Antibody variants against the cation-independent mannose-6-phosphate receptor

The target is one extracellular domain of the bovine cation-independent mannose-6-phosphate receptor, which routes enzymes to lysosomes. The site is made mostly of loops, with a short helical stretch and a few strand residues, and the binder is an antibody Fv. Every structure and outcome here comes from computation, and none has been measured.

Target sequence: LLCGVSDGKQRFDLSALARHSELEQNWEAVDGSQREAEKKHFFINICHRVLQTGQARGCPEDAAVCAVDKNGSKNLGRFISSPTREKGNIQLSYSDGDECGGGQKIITNITLMCKPGDLESAPVLTTSRADGCFYEFEWRTAAACVL

Starting antibody: VH: QVQLVQSGAEVKKPGASVKVSCKAFGYTFLDYYMHWVRQAPGQGLEWVGWIQPFKGGTRYAQKFQGRVTMTRDTSISTAYMELSRLRSDDTAVYYCAREPYYSYGFFDSWGQGTMVTVSS VL: DIQMTQSPSSVSASVGDRVTIACQASQYIRNELNWYQQRPGKAPQLLIYAASSLQSGVPSRFSGSGSGTDFTLTINSLQPEDFATYYCQQSWRIPWTFGGGTKLEIK

This is the structural model for those sequences.
């Protein structure tokens, strides 16, 4: 598996967003009502499983995206595919998450868009499908810019 | 007012099992993790594991894996811990303690403790 | 597993004294360190969470500090009710672990 993509002319590398050690923190996003007990918190890593630390300590061991709410934690997809180019952006598709009904497993897509000079932005939840089987995040970051 | 009320003291022989209960009052039982923590006489605190009451999911400290079972009955807001194949070094006070689901991992309310004595 | 080491294991002090208790983690735990007070024959009670946040109802003479691996609980102007055993606890990784405790005794 690669943490980047090349189209033969342009090269992209997402490894600056990967979190590997306990001195680092997972990326986070929130999908929530205004009531704290009803908020759903997402822990996200890039090209790596979620670090099982802090509020992500109960996340499944192999999740690359994990959702935590009052009902527990869920695997929203694993890093088992390399990033691809999608309409000028970079897409990272995490698949083979937890069961979500009808024999389906949860998939999460992250669309990374070049934003020069910004390595400290965060992913934003843009889609949470009603059947619980698909999630989408968008992320504007310098890491998505051509090398 | 939050309260966790545990079952009474138990005396057991080595090789037996014990099941301790913890009944919750004054809060929504399903919204909090329930943990079990033990304390041998004159000793410190040791985490045994947790149960998530809504789904019944559990995590146990490795040293108890295979000997401990945590369950709950949501209709009566009660958590249980069963420890099997008891040894003399399992003699301890066993506490239930609740943790808010999205927290810094702290126990904001504790049961009164249940003394389990294992002697031949 | 993350080992938590408290020092001192016991301390004698007088009412009105200032006491400092140290807790060290064997590896980085950010600020995921909680402090409990346990009076004899009683369950522990939460004092401080997230290294420095005072739990509701806890007197302001208690304070906590630190991050990473080194943490401190400070009790200013000891009162008679403060003579108890104090435990730190990390919640950064499972299994959750406690320090060995510090017994605070009246001099």

Residues are numbered sequentially along each chain, without an antibody numbering scheme. Each trial modifies the current lead, which at first is the starting antibody.

The first trial puts tryptophan in place of heavy-chain Leu30, and predicted affinity falls. Either side chain at this CDR-H1 position only grazes target Lys70, so the larger ring adds little. Heavy-chain Trp50 and Gln52 pick up contacts, but light-chain Glu32 loses its salt bridge to target Arg57, which may account for the decline. Leucine stays.

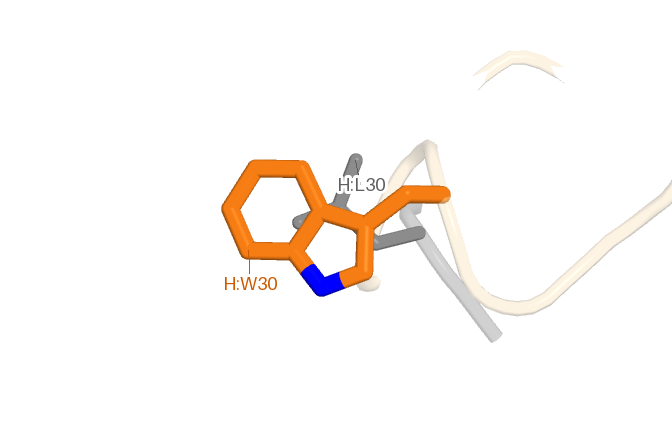
Tryptophan in place of heavy-chain Leu30, with the old side chain gray and the new one orange; target residues, blue in close-ups, are too distant to appear here. Dashes in these pictures mark polar contacts in a single prediction; only those that persist from model to model count as bonds in the text.

Next come phenylalanine in place of heavy-chain Tyr101 and arginine in place of light-chain Tyr28, and the modelled interaction gets much weaker. In the current lead, the first tyrosine, in CDR-H3, lies against target Val68, Asp69 and Lys70, while the second, in CDR-L1, rests on target Leu23. The variant cannot be placed reliably on the target, and the damage cannot be assigned to either replacement. Both are dropped.

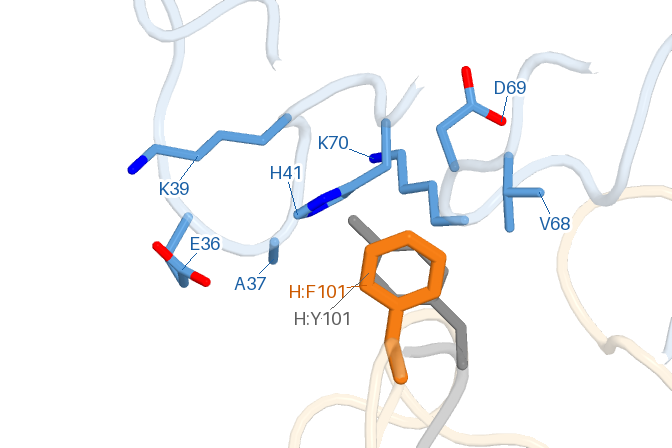
Phenylalanine in place of heavy-chain Tyr101, with nearby target residues including Val68, Asp69 and Lys70.

Threonine in place of heavy-chain Leu30, together with lysine in place of light-chain Arg93, is predicted to improve binding. Threonine remains at the margin near target Lys70. In CDR-L3, lysine does what arginine did, lying against target Glu22 and Thr53 and pairing its charge with the glutamate. These unchanged contacts do not explain the gain. Both replacements enter the current lead.

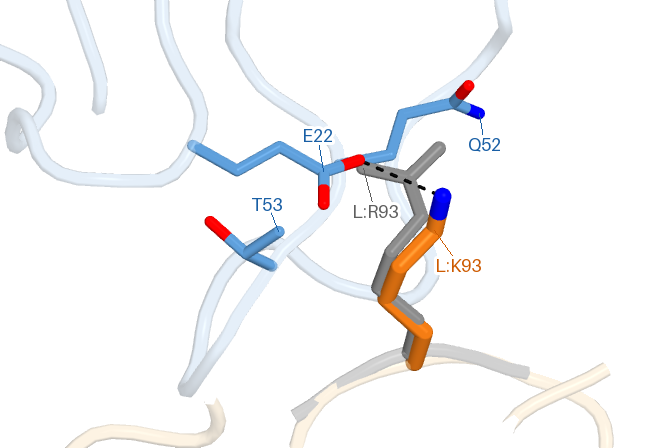
Lysine in place of light-chain Arg93, beside target Glu22, Gln52 and Thr53.

With glutamate in place of light-chain Ser91, predicted affinity is far lower. This CDR-L3 serine hydrogen-bonds to target Arg57 through its backbone, and the variant yields no dependable model of the complex. An acid near arginine looks attractive, but heavy-chain Glu99 and light-chain Glu32 already pair with that residue, so another carboxylate may bring crowding and repulsion. Serine is kept.

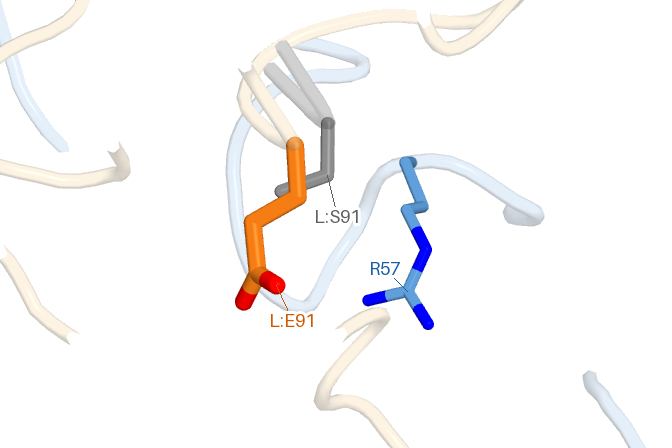
Glutamate in place of light-chain Ser91, near target Arg57.

The fifth trial puts aspartate in place of heavy-chain Glu99, and predicted affinity falls sharply. The CDR-H3 glutamate forms a salt bridge with target Arg57, whereas the aspartate variant has no trustworthy bound arrangement. Aspartate keeps the charge but is one methylene shorter, which suggests that reach matters here. The current lead stands.

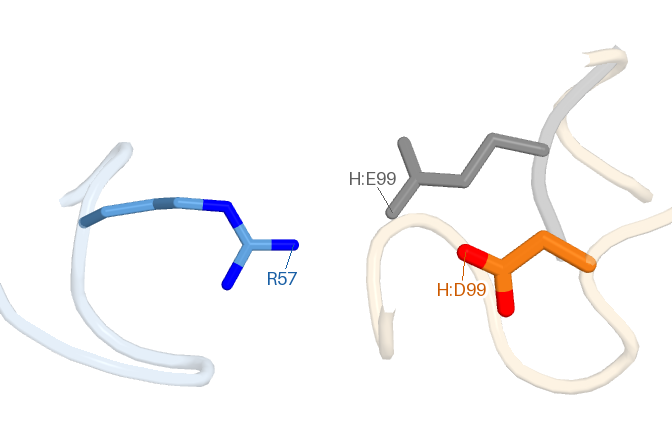
Aspartate in place of heavy-chain Glu99, near target Arg57.

Tryptophan in place of light-chain Glu32 makes the modelled interaction much stronger. This CDR-L1 position gives up a hydrogen bond to target Gln55 and a salt bridge to target Arg57, and instead lays its ring against target Gly54 and Gln55. Backbone hydrogen bonds from heavy-chain Ser103 and light-chain Ser91 to the arginine also go, while heavy-chain Trp50 comes into contact with it. Glycine leaves the backbone accessible to a flat ring, and covering that surface plausibly outweighs the lost polar contacts. The tryptophan is carried forward.

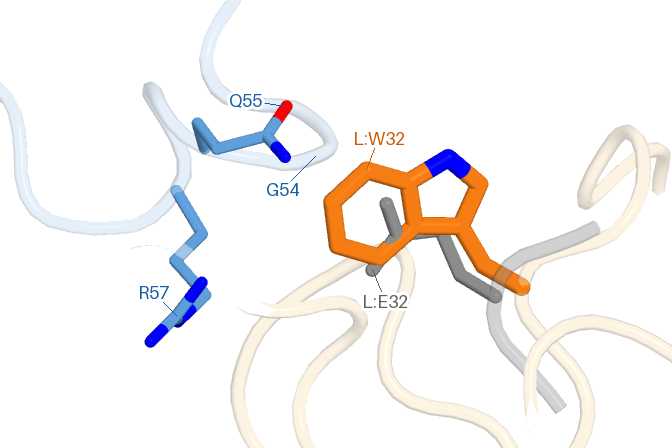
Tryptophan in place of light-chain Glu32, with target Gly54, Gln55 and Arg57.

The seventh trial combines tryptophan in place of heavy-chain Tyr101 with histidine in place of light-chain Trp96, and predicted affinity is about the same. The new tryptophan loses the tyrosine's hydrogen bonds to the backbone of target Val68 and Asp69, still touches both, and trades target Glu36 and Ala37 for His41 and Lys70. The histidine, in CDR-L3, stays against target Arg57 and adds a hydrogen bond to it. Gains and losses may cancel, and neither replacement is retained.

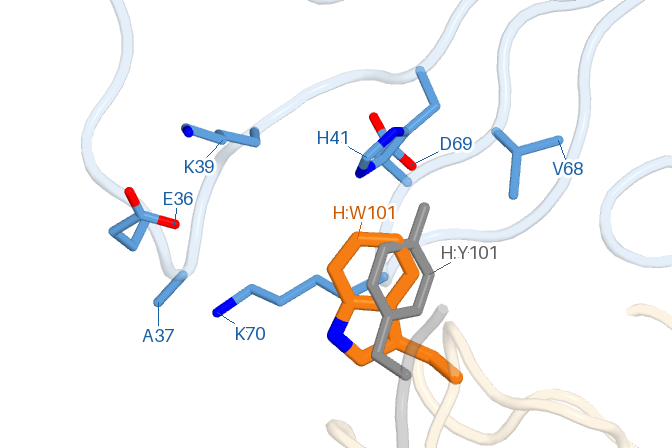
Tryptophan in place of heavy-chain Tyr101, among target Glu36, Ala37, His41, Val68, Asp69 and Lys70.

Tyrosine in place of heavy-chain Lys55, with asparagine in place of light-chain Lys93, is predicted to impair binding severely. In CDR-H2, the lysine touches only target Asn71, while tyrosine extends along Gly72, Ser73 and Lys74 as well. However, asparagine reduces the salt bridge with target Glu22 to a hydrogen bond, and heavy-chain Asp31 loses its salt bridge to target Arg35. The wider contact may not repay the lost charge pairs, though the trial cannot separate the two replacements. Both lysines stay.

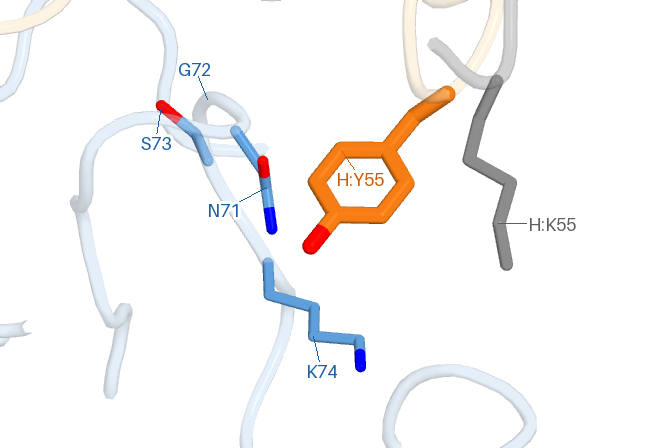
Tyrosine in place of heavy-chain Lys55, with the old binder laid onto the new pose beside target Asn71, Gly72, Ser73 and Lys74.

With histidine in place of heavy-chain Tyr102 and tyrosine in place of light-chain Trp96, predicted affinity rises. The CDR-H3 histidine keeps contact with target Glu36 and His41 and gives up a hydrogen bond to target Glu28. It now touches target Val68, hydrogen-bonds to the backbone of target Lys39, and uses its own backbone to bond with target Gln55. The new tyrosine keeps a ring against target Arg57 and adds a hydrogen bond. Better-placed polar groups at either position could be responsible, and both join the current lead.

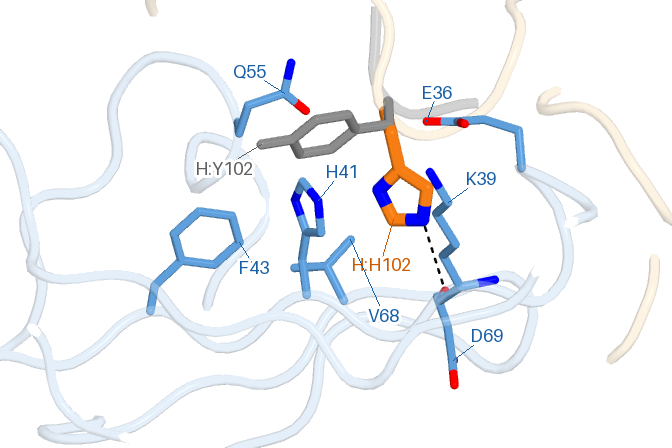
Histidine in place of heavy-chain Tyr102, among target Glu36, Lys39, His41, Gln55 and Val68.

Histidine in place of light-chain Trp32 leaves the modelled interaction essentially unchanged. The smaller ring no longer lies against target Gln55 but still covers Gly54, suggesting that the glycine contact is the more valuable one. Tryptophan remains in the current lead.

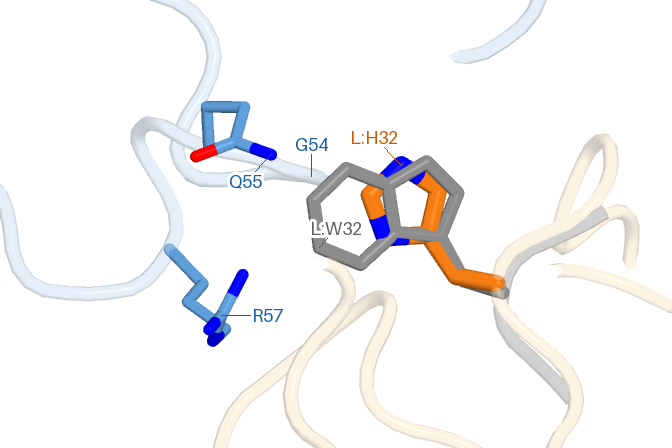
Histidine in place of light-chain Trp32, with target Gly54, Gln55 and Arg57.

Threonine in place of light-chain Trp32 makes the modelled interaction far weaker. The short, branched side chain holds no stable contact with the target. Hydrogen bonds from heavy-chain Ser103 to target Gln55 and from light-chain Arg30 to target Gln25 also disappear. Taken with glutamate, tryptophan and histidine, this points to a need for a flat ring that reaches target Gly54. Threonine is discarded.

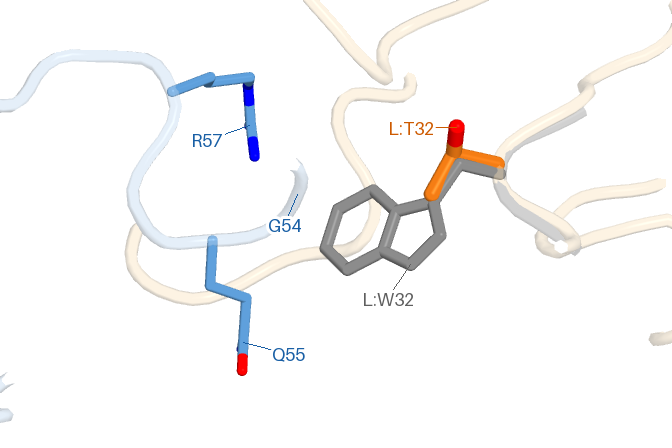
Threonine in place of light-chain Trp32, with target Gly54, Gln55 and Arg57.

The twelfth trial puts glutamine in place of heavy-chain Tyr101, and predicted affinity holds roughly level. Tyrosine lies against target Asp69 and Lys70, while glutamine touches target Ala37 and Lys70 and hydrogen-bonds to the Asp69 backbone. A neutral polar side chain can apparently stand in for the ring. Light-chain Lys93 also loses its salt bridge to target Glu22, so that pair may be dispensable. Tyrosine is kept.

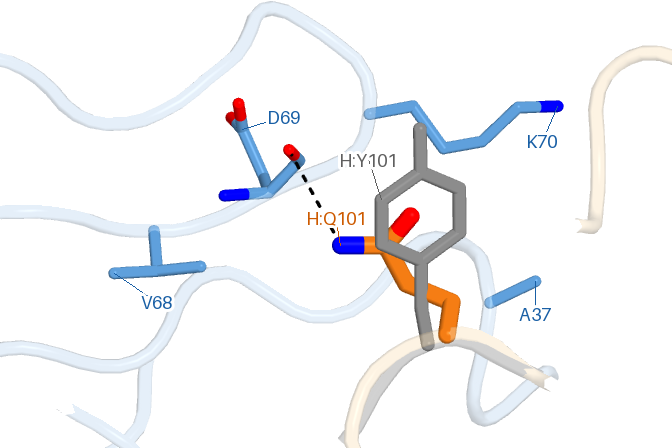
Glutamine in place of heavy-chain Tyr101, beside target Ala37, Val68, Asp69 and Lys70.

With leucine in place of light-chain Tyr28 and glutamate in place of light-chain Trp92, predicted affinity is lower. Leucine preserves the contacts with target Glu22 and Leu23. In CDR-L3, glutamate still touches target Thr53 and keeps the backbone hydrogen bond to Gly54, even adding a side-chain bond, but it no longer covers the glycine as tryptophan does. Heavy-chain Ser103 and light-chain Arg30 again lose their hydrogen bonds. Removing the tryptophan ring is a plausible cause, although neither replacement is tested alone. Both are dropped.

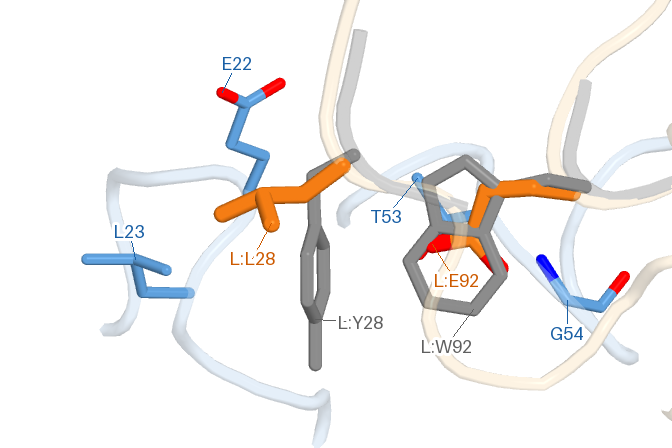
Glutamate in place of light-chain Trp92 and leucine in place of light-chain Tyr28, with target Glu22, Leu23, Thr53 and Gly54.

Glutamate in place of heavy-chain Tyr101 is predicted to impair binding greatly. The tyrosine's packing against target Asp69 and Lys70 gives way to glancing contact with Ala37 and Lys70, and heavy-chain Asp31 loses its salt bridge to target Arg35. Since the similarly sized glutamine is tolerated, charge is the likely problem, with target Glu36 and Asp69 nearby. Tyrosine stays.

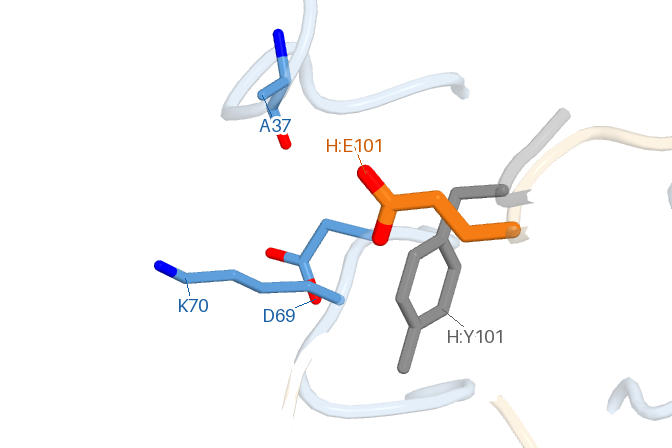
Glutamate in place of heavy-chain Tyr101, beside target Ala37, Asp69 and Lys70.

The best design overall is the one from the ninth trial, with a confidently modelled interface and far higher predicted affinity than the start. It carries heavy-chain Thr30 and His102 and light-chain Trp32, Lys93 and Tyr96.

Final antibody: VH: QVQLVQSGAEVKKPGASVKVSCKAFGYTFTDYYMHWVRQAPGQGLEWVGWIQPFKGGTRYAQKFQGRVTMTRDTSISTAYMELSRLRSDDTAVYYCAREPYHSYGFFDSWGQGTMVTVSS VL: DIQMTQSPSSVSASVGDRVTIACQASQYIRNWLNWYQQRPGKAPQLLIYAASSLQSGVPSRFSGSGSGTDFTLTINSLQPEDFATYYCQQSWKIPYTFGGGTKLEIK

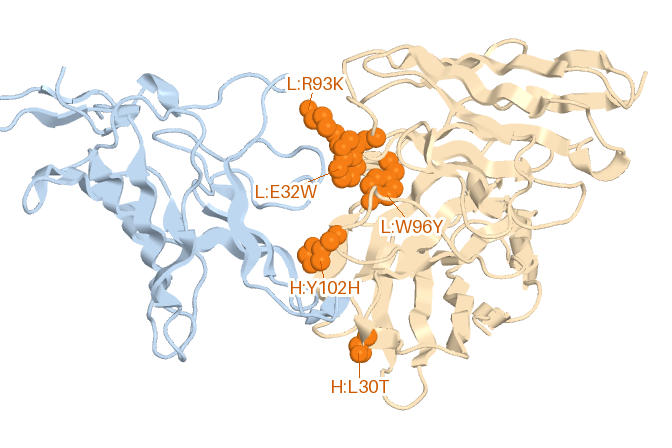
The whole final complex, with the target pale blue, the binder pale orange and the side chains that differ from the start as orange spheres.

The predictions favor, above all, flat rings over target Gly54: tryptophan or histidine at light-chain position 32, and probably tryptophan at light-chain position 92. Target Arg57 is best served by a full-length glutamate at heavy-chain position 99, with a ring alongside at light-chain position 96. Heavy-chain position 101 accepts tyrosine or glutamine against target Asp69 and Lys70. Heavy-chain His102 and light-chain Tyr96 combine packing with hydrogen bonds but are supported only as a pair, as are heavy-chain Thr30 and light-chain Lys93. Around these, the favored design pairs heavy-chain Asp31 with target Arg35 and Lys70, and light-chain Lys93 with target Glu22. The predictions argue against shortening heavy-chain Glu99, putting a small or acidic side chain at light-chain position 32, and introducing glutamate at heavy-chain position 101, light-chain position 91 or, less certainly, light-chain position 92.